# Antibody Fv design against a DUF2283 domain-containing protein

The target is a DUF2283 domain-containing protein from a marine sediment metagenome.

Target sequence: MKISYDTLAKAVYIELEKTRVAKTKEFAPEVFLDFDYKGELIGVELLNPGTLYLRKIAKTFHKPELARVHPRVIAEKAYV

Starting Fv, numbered sequentially along each chain: VH: QVQLVQSGAEVKKPGASVKLSCKASGYTFTDSYMHWVRQAPGQSLEWLGWIDPEDGDTQYSQKFQDRVTITRDTSARTSYMELSSLRSGDTAVYFCARNHKNFKPNYLAYWGKGTLVTVSS VL: DIQMTQSPDSLAVSLGERATINCKSSQSLLNSDIRRNYLAWYQQKPGQPPKVLIYWASSRQSGVPDRFSASGSGTDFTLTISSLQAADVAVYYCHQSYSNSWTFGQGTKVEIK

Predicted starting complex, target first:
């Protein structure tokens, strides 16, 4: 799992798999899910980030590593 | 901190080529597209193209596709833009800019300072 | 390539008055998967690279003053400066990132009347 930060854009990308994005879906306001062609969740983007949805996404898509991302780490990195 | 450091100003004659460089630091070079954008004095911004530094894949604007070549050297974290068959209308400031490949708003937040290319006889 | 046309080419507005800039694209910029328009507005001052103000047609970038707002969808977009200040003298560009081949509008120069 790789986390990328864009401090000017206030965006966080969580890469679960390094594969081609086939489809993107807005899960909640400013929370975007990237899927591969098999329908597997491969990435999560948070704009103006919070971790409220990460635990729900982790459970829904069976990606427990998302539940271990701490809110403070996300907020510090995204908002500088 | 993200930095894009561009090569110095160039003076060229019509018919020549120019190759400009943009060295990146402060991020994983292969995670972002590198874009090239130019602006002639007093004129509009013109997008030239982008490169995916991971595999070298490119996309060029229709206007420039016959004259522009964008490349990269991943070990040097550097992108290059070459413009051939120069003419006086190619006098401009040439910017590099980057955005994260997965960035959904898909705008350019990070820009180099630009390189002036002057084409004169 | 998608054509981006701005109007007017230049605009003179008194301090404290409203400035309005229009942008039209040759095809829709609306992405149906995420229901967002891939349209951004940039401000450029002399000797500087462009700075993004608005993304997705209406979302204000962090640190951009509230007097900047934008609206529109599909092919017609508007940037509004509700009360022009001296610091707002610049050239403004609309920009599409809907296609793989990006384009800017021709720019609108905003001056104080």
């Amino acid at each position: 799992m790789k986390i990328s930060y864009d401090t000017l854009a206030k965006a966080v990308y969580i890469e679960l798999e390094k594969t081609r994005v086939a489809k993107t879906k807005e899960f909640a306001p400013e929370v975007f899910l990237d899927f591969d062609y098999k329908g597997e969740l491969i990435g999560v983007e948070l704009l103006n980030p919070g971790t409220l949805y990460l635990r729900k996404i982790a459970k829904t898509f069976h990606k427990p590593e998302l539940a271990r991302v701490h809110p403070r780490v996300i907020a510090e990195k995204a908002y500088v | 901190q993200v930095q894009l450091v561009q090569s110095g100003a160039e003076v060229k004659k019509p018919g020549a080529s120019v190759k400009l460089s943009c060295k990146a630091s402060g991020y994983t070079f292969t995670d972002s597209y590198m874009h090239w954008v130019r602006q002639a004095p007093g004129q509009s911004l013109e997008w030239l193209g982008w490169i995916d530094p991971e595999d070298g894949d490119t996309q060029y604007s229709q206007k420039f596709q016959d004259r522009v070549t964008i490349t990269r050297d991943t070990s040097a974290r550097t992108s290059y833009m070459e413009l051939s068959s120069l003419r006086s209308g190619d006098t401009a400031v040439y910017f590099c800019a980057r955005n994260h490949k997965n960035f959904k708003p898909n705008y350019l937040a990070y820009w180099g300072k630009g390189t002036l290319v002057t084409v004169s006889s | 390539d998608i054509q981006m046309t701005q109007s007017p080419d230049s605009l003179a507005v008194s301090l404290g008055e409203r400035a309005t800039i229009n942008c039209k694209s040759s095809q829709s910029l609306l992405n149906s998967d995420i229901r967002r328009n891939y349209l951004a507005w940039y401000q450029q001052k002399p000797g500087q690279p462009p700075k993004v103000l608005i993304y997705w047609a209406s979302s204000r970038q962090s640190g951009v003053p509230d007097r900047f707002s934008a609206s529109g969808s599909g092919t017609d977009f508007t940037l509004t400066i509700s009360s022009l200040q001296a610091a707002d003298v610049a050239v403004y560009y609309c920009h599409q990132s809907y296609s793989n081949s990006w384009t800017f509008g021709q720019g609108t120069k905003v001056e104080i009347k």

All structures were modelled, and every effect on binding reported here comes from computation rather than experiment.

## The heavy-chain loops and neighbouring light-chain residues

Step 1 combined heavy-chain Y107F with light-chain I34F and gave a large predicted loss. Heavy-chain Tyr107 had only grazed target Ala9, while light-chain Ile34 had packed against target Thr24 and Phe32. The variant could not be placed reliably, so crowding by the bulkier Phe34 was only a possible explanation.

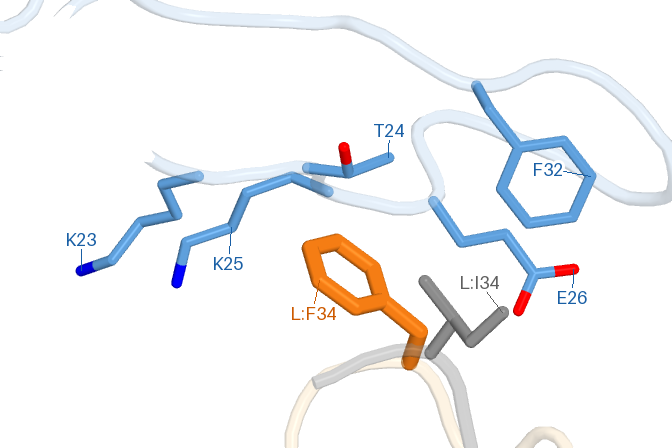
Light-chain I34F near target Thr24 and Phe32, with the old side chain gray, the new one orange and target residues blue. Dashes in these pictures mark polar contacts in a single prediction; the text counts only contacts that most of the models share.

Step 2 introduced heavy-chain S32Y and F103L, and the modelled interface improved. Ser32 had made no lasting contact, but Tyr32 packed against target Asp6 and hydrogen-bonded to it, as heavy-chain Tyr110 let go of that residue. Phe103 had rested on target Ala9 and Ala11; the more flexible Leu103 met target Asp6, Ala11, Tyr13 and Glu45. Heavy-chain Lys104 also gained a salt bridge to target Glu45. Both substitutions entered the baseline.

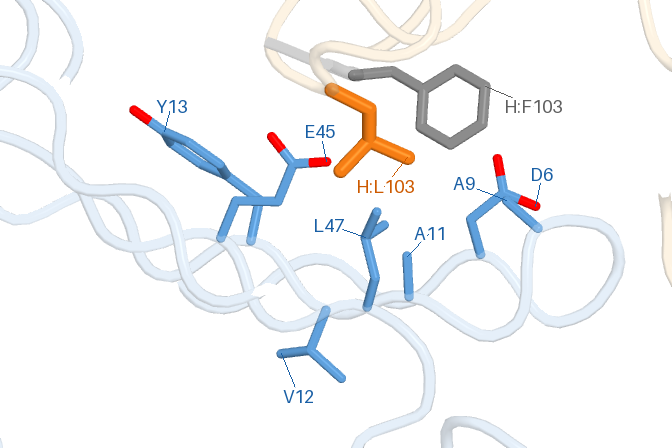
Heavy-chain F103L among target Asp6, Ala9, Ala11, Tyr13 and Glu45.

With heavy-chain N102L and K104Y, step 3 ranked far lower. Asn102 had lain against target Tyr13. Lys104 had packed on target Thr24, Phe32 and Glu45, formed salt bridges with Asp34 and Glu45, and made a backbone hydrogen bond to Glu45. No dependable pose emerged, but tyrosine cannot supply a positive charge to that acidic pair, which made K104Y the stronger suspect.

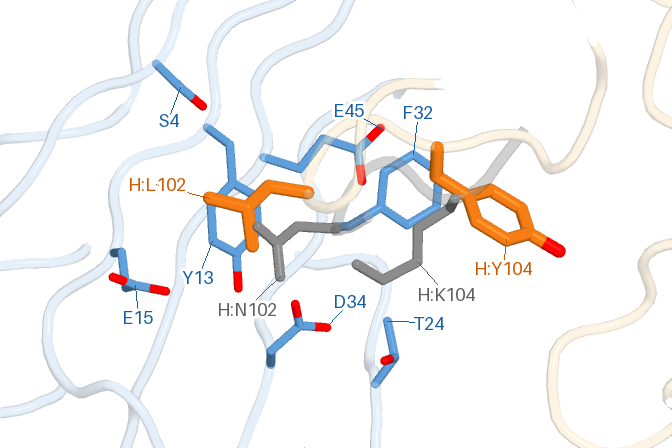
Heavy-chain K104Y and N102L, laid onto the earlier pose, near target Tyr13, Asp34 and Glu45.

Step 4, heavy-chain Y32F with E54V, was predicted to bind more weakly. Phe32 still packed on target Asp6 but lacked the hydroxyl for a hydrogen bond, and Val54 gave up the salt bridge from Glu54 to target Lys18. Either missing polar contact could have been responsible.

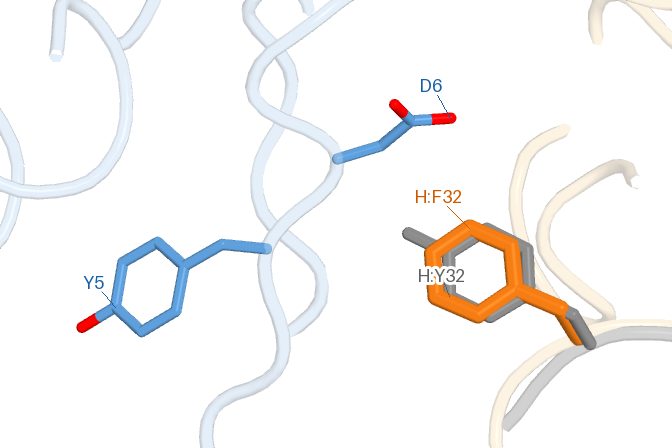
Heavy-chain Y32F beside target Tyr5 and Asp6.

In step 5, heavy-chain H100D and light-chain W56V made the modelled interface deteriorate sharply. His100 had hydrogen-bonded to target Ser4 and packed on Tyr13, while Trp56 had covered target Phe32 and Leu47. The binding mode became uncertain. Aspartate may have been repelled by nearby target Asp6, and valine was probably too small to replace the indole.

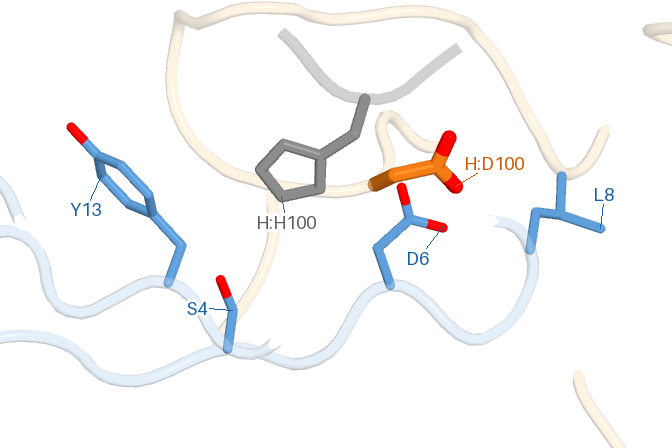
Heavy-chain H100D near target Ser4, Asp6 and Tyr13.

Step 6 brought heavy-chain P105I and A109L, for a predicted gain. Pro105 had packed on target Leu47, and Ile105 reached Ala9 as well. Where Ala109 had made no steady contact, Leu109 settled against target Leu8 and Ala9, suggesting that this nonpolar loop had been underused. Light-chain Asp33 also began packing on target Thr24. This variant became the baseline.

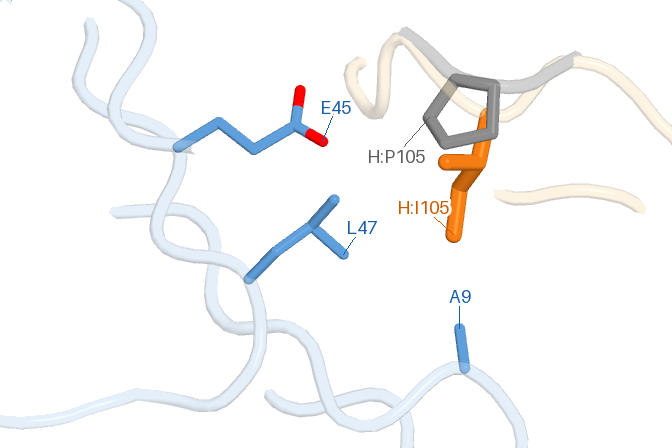
Heavy-chain P105I near target Ala9, Glu45 and Leu47.

## The contacts around target Asp6, Leu8 and the acidic patch

Step 7, carrying heavy-chain Y32A and E54A, was expected to be a much weaker binder. The alanines lost hold of target Asp6 and Lys18, respectively, and heavy-chain His100 and Leu103 slipped off target Tyr13. Heavy-chain Tyr110 returned to target Asp6, but evidently did not compensate. The drop exceeded that of step 4, hinting that the ring at position 32 had value beyond its hydroxyl.

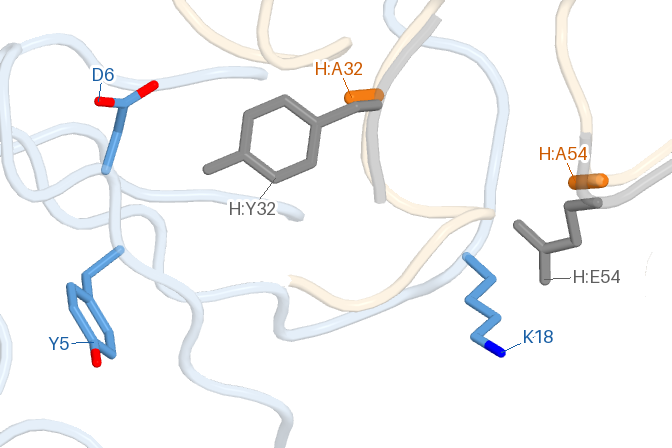
Heavy-chain Y32A and E54A with target Tyr5, Asp6 and Lys18.

Heavy-chain L103F and L109A restored the starting residues in step 8, and the design ranked lower. Phe103 kept the leucine's contacts and added target Asp6 and Val12, although heavy-chain Tyr32 stopped packing on Asp6. Ala109 merely brushed target Leu8 and no longer reached Ala9. The wider reach of Phe103 apparently did not offset the lost packing.

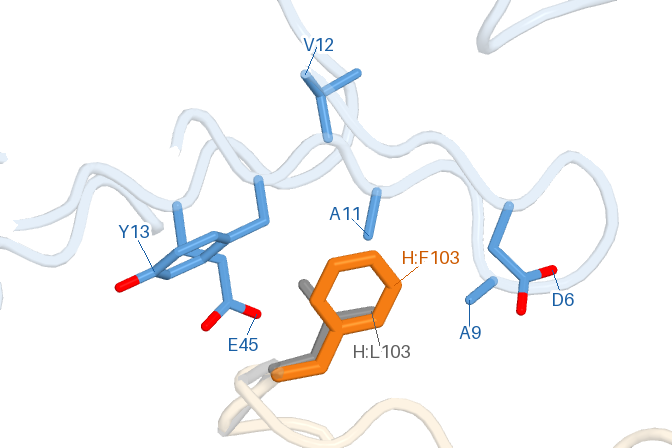
Heavy-chain L103F near target Asp6, Ala11, Val12, Tyr13 and Glu45.

Step 9 paired heavy-chain K104L with light-chain D33T, and the predicted loss was severe. Asp33 had packed on target Thr24 and hydrogen-bonded to its backbone. Leucine could mimic the greasy stem of Lys104, but not its salt bridges to target Asp34 and Glu45. As in step 3, removing the lysine coincided with an unresolved pose, though D33T may have contributed.

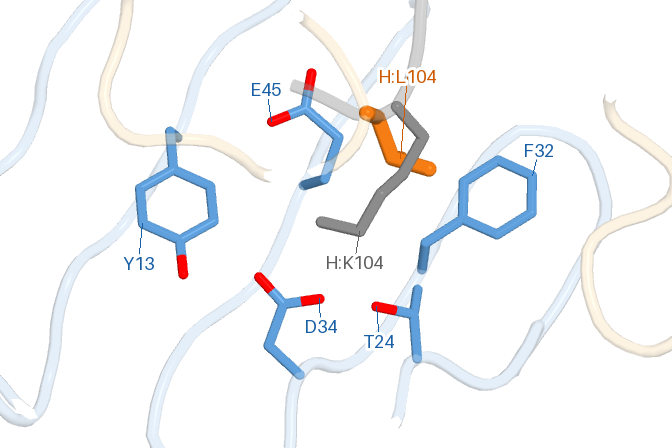
Heavy-chain K104L near target Thr24, Phe32, Asp34 and Glu45.

For step 10, heavy-chain Y32F and L109D, the modelled interface deteriorated greatly. Tyr32 had bonded to target Asp6 and Leu109 had covered Leu8 and Ala9, but the variant had no trustworthy placement. Because Y32F had left a pose intact in step 4, the likelier cause was a carboxylate pushed against the nonpolar loop.

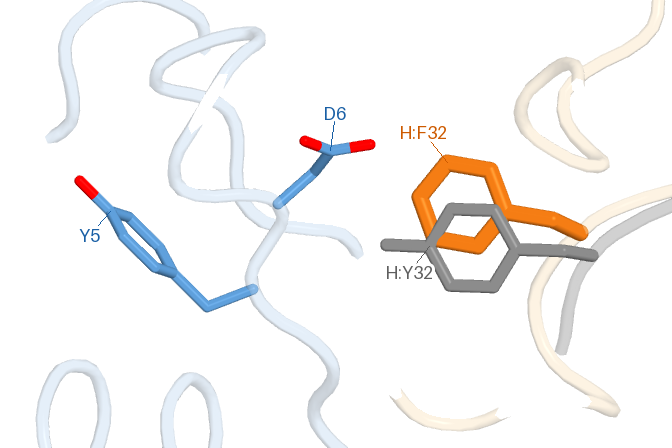
Heavy-chain Y32F, laid onto the earlier pose, beside target Tyr5 and Asp6.

Step 11 made heavy-chain N102Y and K104Y, and was predicted to bind far more weakly. Large rings replaced both the asparagine on target Tyr13 and the lysine between target Asp34 and Glu45. The model again failed to settle on a pose, consistent with a need for charge at position 104, although crowding at 102 remained possible.

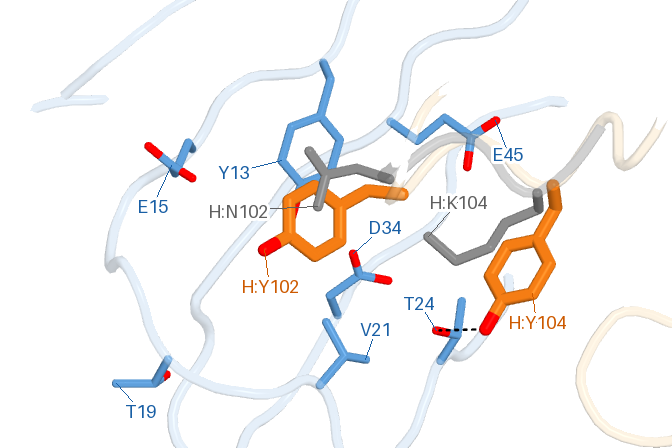
Heavy-chain K104Y and N102Y near target Tyr13, Glu15, Asp34 and Glu45.

## The rim and the surface near target Leu47

Step 12 applied heavy-chain D31A and I105P, giving a predicted loss. Ala31 forfeited the salt bridge to target Lys2 and only skimmed Ser4. Pro105 retained target Leu47 but not Ala9. Heavy-chain Leu103 also left target Tyr13, and light-chain contacts with target Thr24 and Leu8 loosened, so the cost could not be assigned to one site.

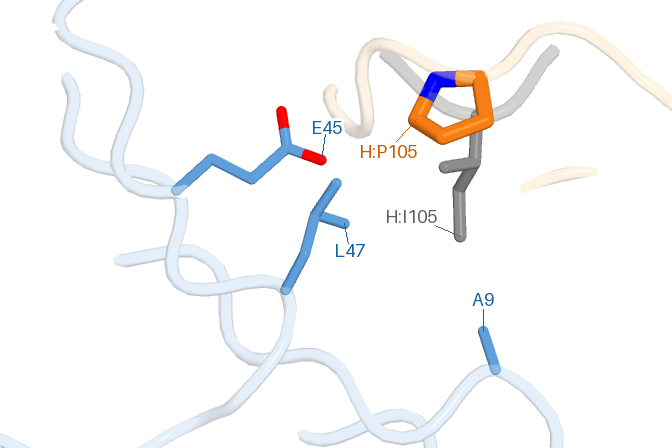
Heavy-chain I105P near target Ala9, Glu45 and Leu47.

Step 13, heavy-chain I105Q with N106K, was predicted to bind more tightly. Gln105 gave up target Ala9 but kept Leu47 and hydrogen-bonded to Glu45, while heavy-chain Lys104 lost its salt bridge to that glutamate. Glutamine plausibly suited this boundary between nonpolar and acidic surface. Neither Asn106 nor Lys106 held a steady contact, so any benefit there would have been indirect, perhaps electrostatic. Both substitutions were carried into the baseline.

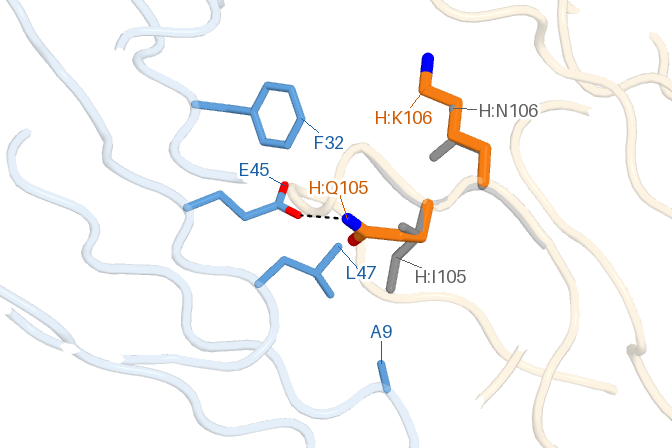
Heavy-chain I105Q and N106K near target Ala9, Phe32, Glu45 and Leu47.

Heavy-chain T28V and light-chain R36N, in step 14, yielded what was expected to be a weaker binder. Thr28 had scarcely touched target Lys2, and Val28 made no steady contact. The short, neutral Asn36 lost the arginine's salt bridge to target Glu26, and light-chain Asp33 disengaged from target Thr24. These light-chain losses seemed the more probable cause.

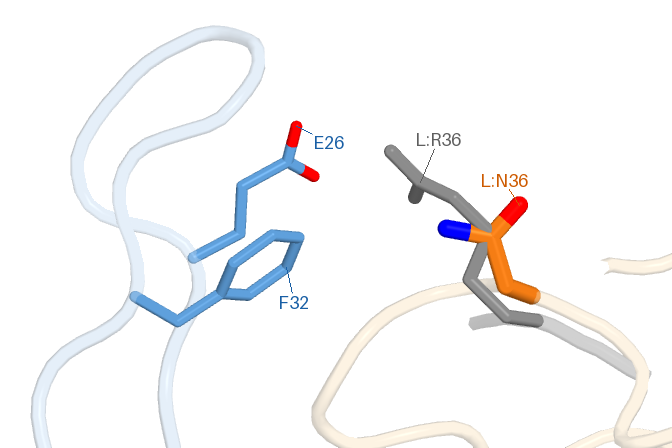
Light-chain R36N beside target Glu26 and Phe32.

Step 15 tested heavy-chain D55S and N102L, leaving predicted binding about the same and the baseline unchanged. Position 55 stayed off the target, and Leu102 packed on target Tyr13 as asparagine had. Heavy-chain Leu103 gained contact with that ring while His100 lost it. This tolerance of leucine pointed further to K104Y as the problem in step 3.

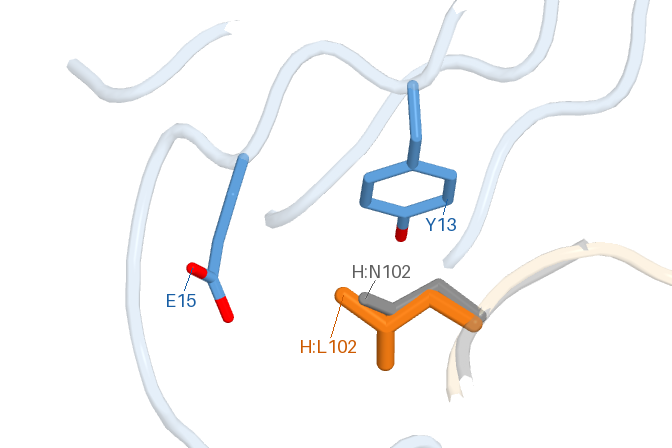
Heavy-chain N102L beside target Tyr13 and Glu15.

In step 16, heavy-chain Y107F and light-chain Y55F ranked level with the baseline and were not retained. The tyrosines had made only glancing contact with target Ala9 and Leu47, respectively, and the phenylalanines made no steady contact. Heavy-chain Gln105 switched its hydrogen bond from target Glu45 to the Ala9 backbone, and Lys104 regained its Glu45 salt bridge. The result implicated light-chain I34F in step 1, although the baseline had since changed.

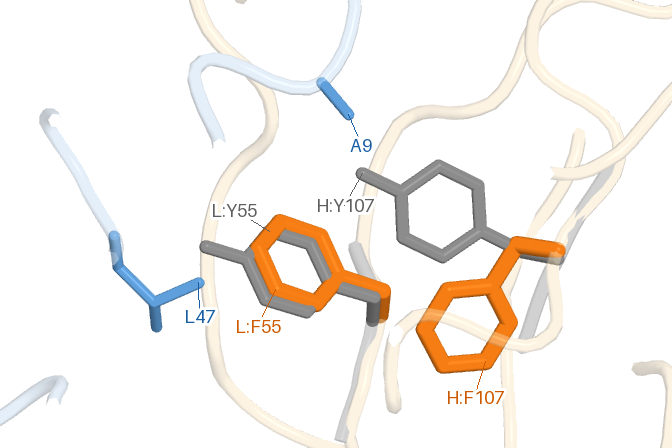
Heavy-chain Y107F and light-chain Y55F near target Ala9 and Leu47.

With heavy-chain T28Q and Q105T in step 17, the modelled interface deteriorated. Gln28 lost the threonine's faint contact with target Lys2. Thr105 still packed on target Leu47 but no longer hydrogen-bonded to Glu45, probably for lack of reach, and heavy-chain Leu103 left target Asp6. The return of the salt bridge between heavy-chain Lys104 and target Glu45 did not appear to make up for this.

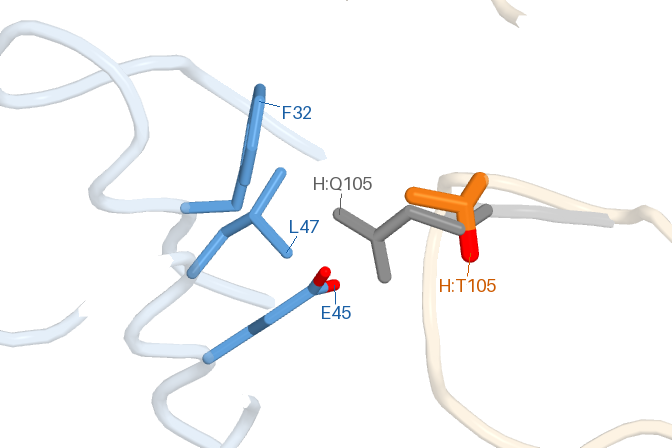
Heavy-chain Q105T near target Phe32, Glu45 and Leu47.

## What the target wants from a binder

The best design came from step 13. It ranked far higher than the start, had a confidently modelled interface, and carried heavy-chain S32Y, F103L, P105Q, N106K and A109L.

Final sequence: VH: QVQLVQSGAEVKKPGASVKLSCKASGYTFTDYYMHWVRQAPGQSLEWLGWIDPEDGDTQYSQKFQDRVTITRDTSARTSYMELSSLRSGDTAVYFCARNHKNLKQKYLLYWGKGTLVTVSS VL: DIQMTQSPDSLAVSLGERATINCKSSQSLLNSDIRRNYLAWYQQKPGQPPKVLIYWASSRQSGVPDRFSASGSGTDFTLTISSLQAADVAVYYCHQSYSNSWTFGQGTKVEIK

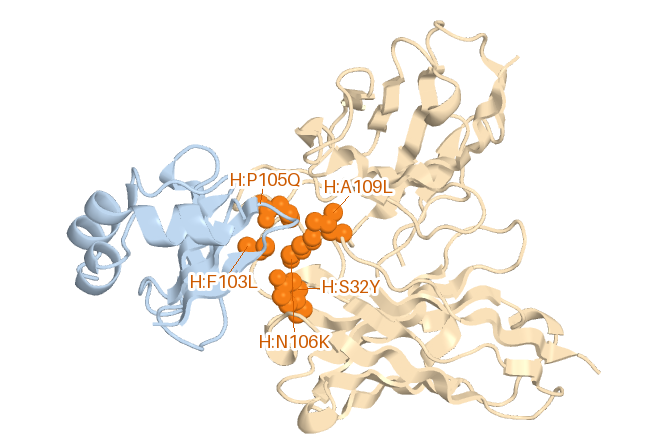
The final complex, with the target pale blue, the binder pale orange and side chains differing from the start as orange spheres.

Substitutions were always made in pairs, so preferences at single positions remain inferences. The predictions favored lysine at heavy-chain 104, facing target Asp34 and Glu45, and tyrosine at heavy-chain 32, joining Arg98 at target Asp6. They also favored leucine at heavy-chain 103 over target Ala11, leucine at 109 over target Leu8 and Ala9, and glutamine at 105, long enough to pack on target Leu47 while hydrogen-bonding nearby.

The higher-ranking models kept heavy-chain His100 at target Ser4, and light-chain Ile34 and Trp56 around target Phe32. They also kept the outer salt bridges: heavy-chain Asp31 to target Lys2, heavy-chain Glu54 to target Lys18, and light-chain Arg36 to target Glu26.

Serine at heavy-chain 55, leucine at heavy-chain 102, and phenylalanine at heavy-chain 107 or light-chain 55 appeared tolerated, without predicted gain. The predictions argued against neutralizing heavy-chain 104, placing aspartate at heavy-chain 100 or 109, shrinking heavy-chain Tyr32 or light-chain Trp56, and enlarging light-chain Ile34.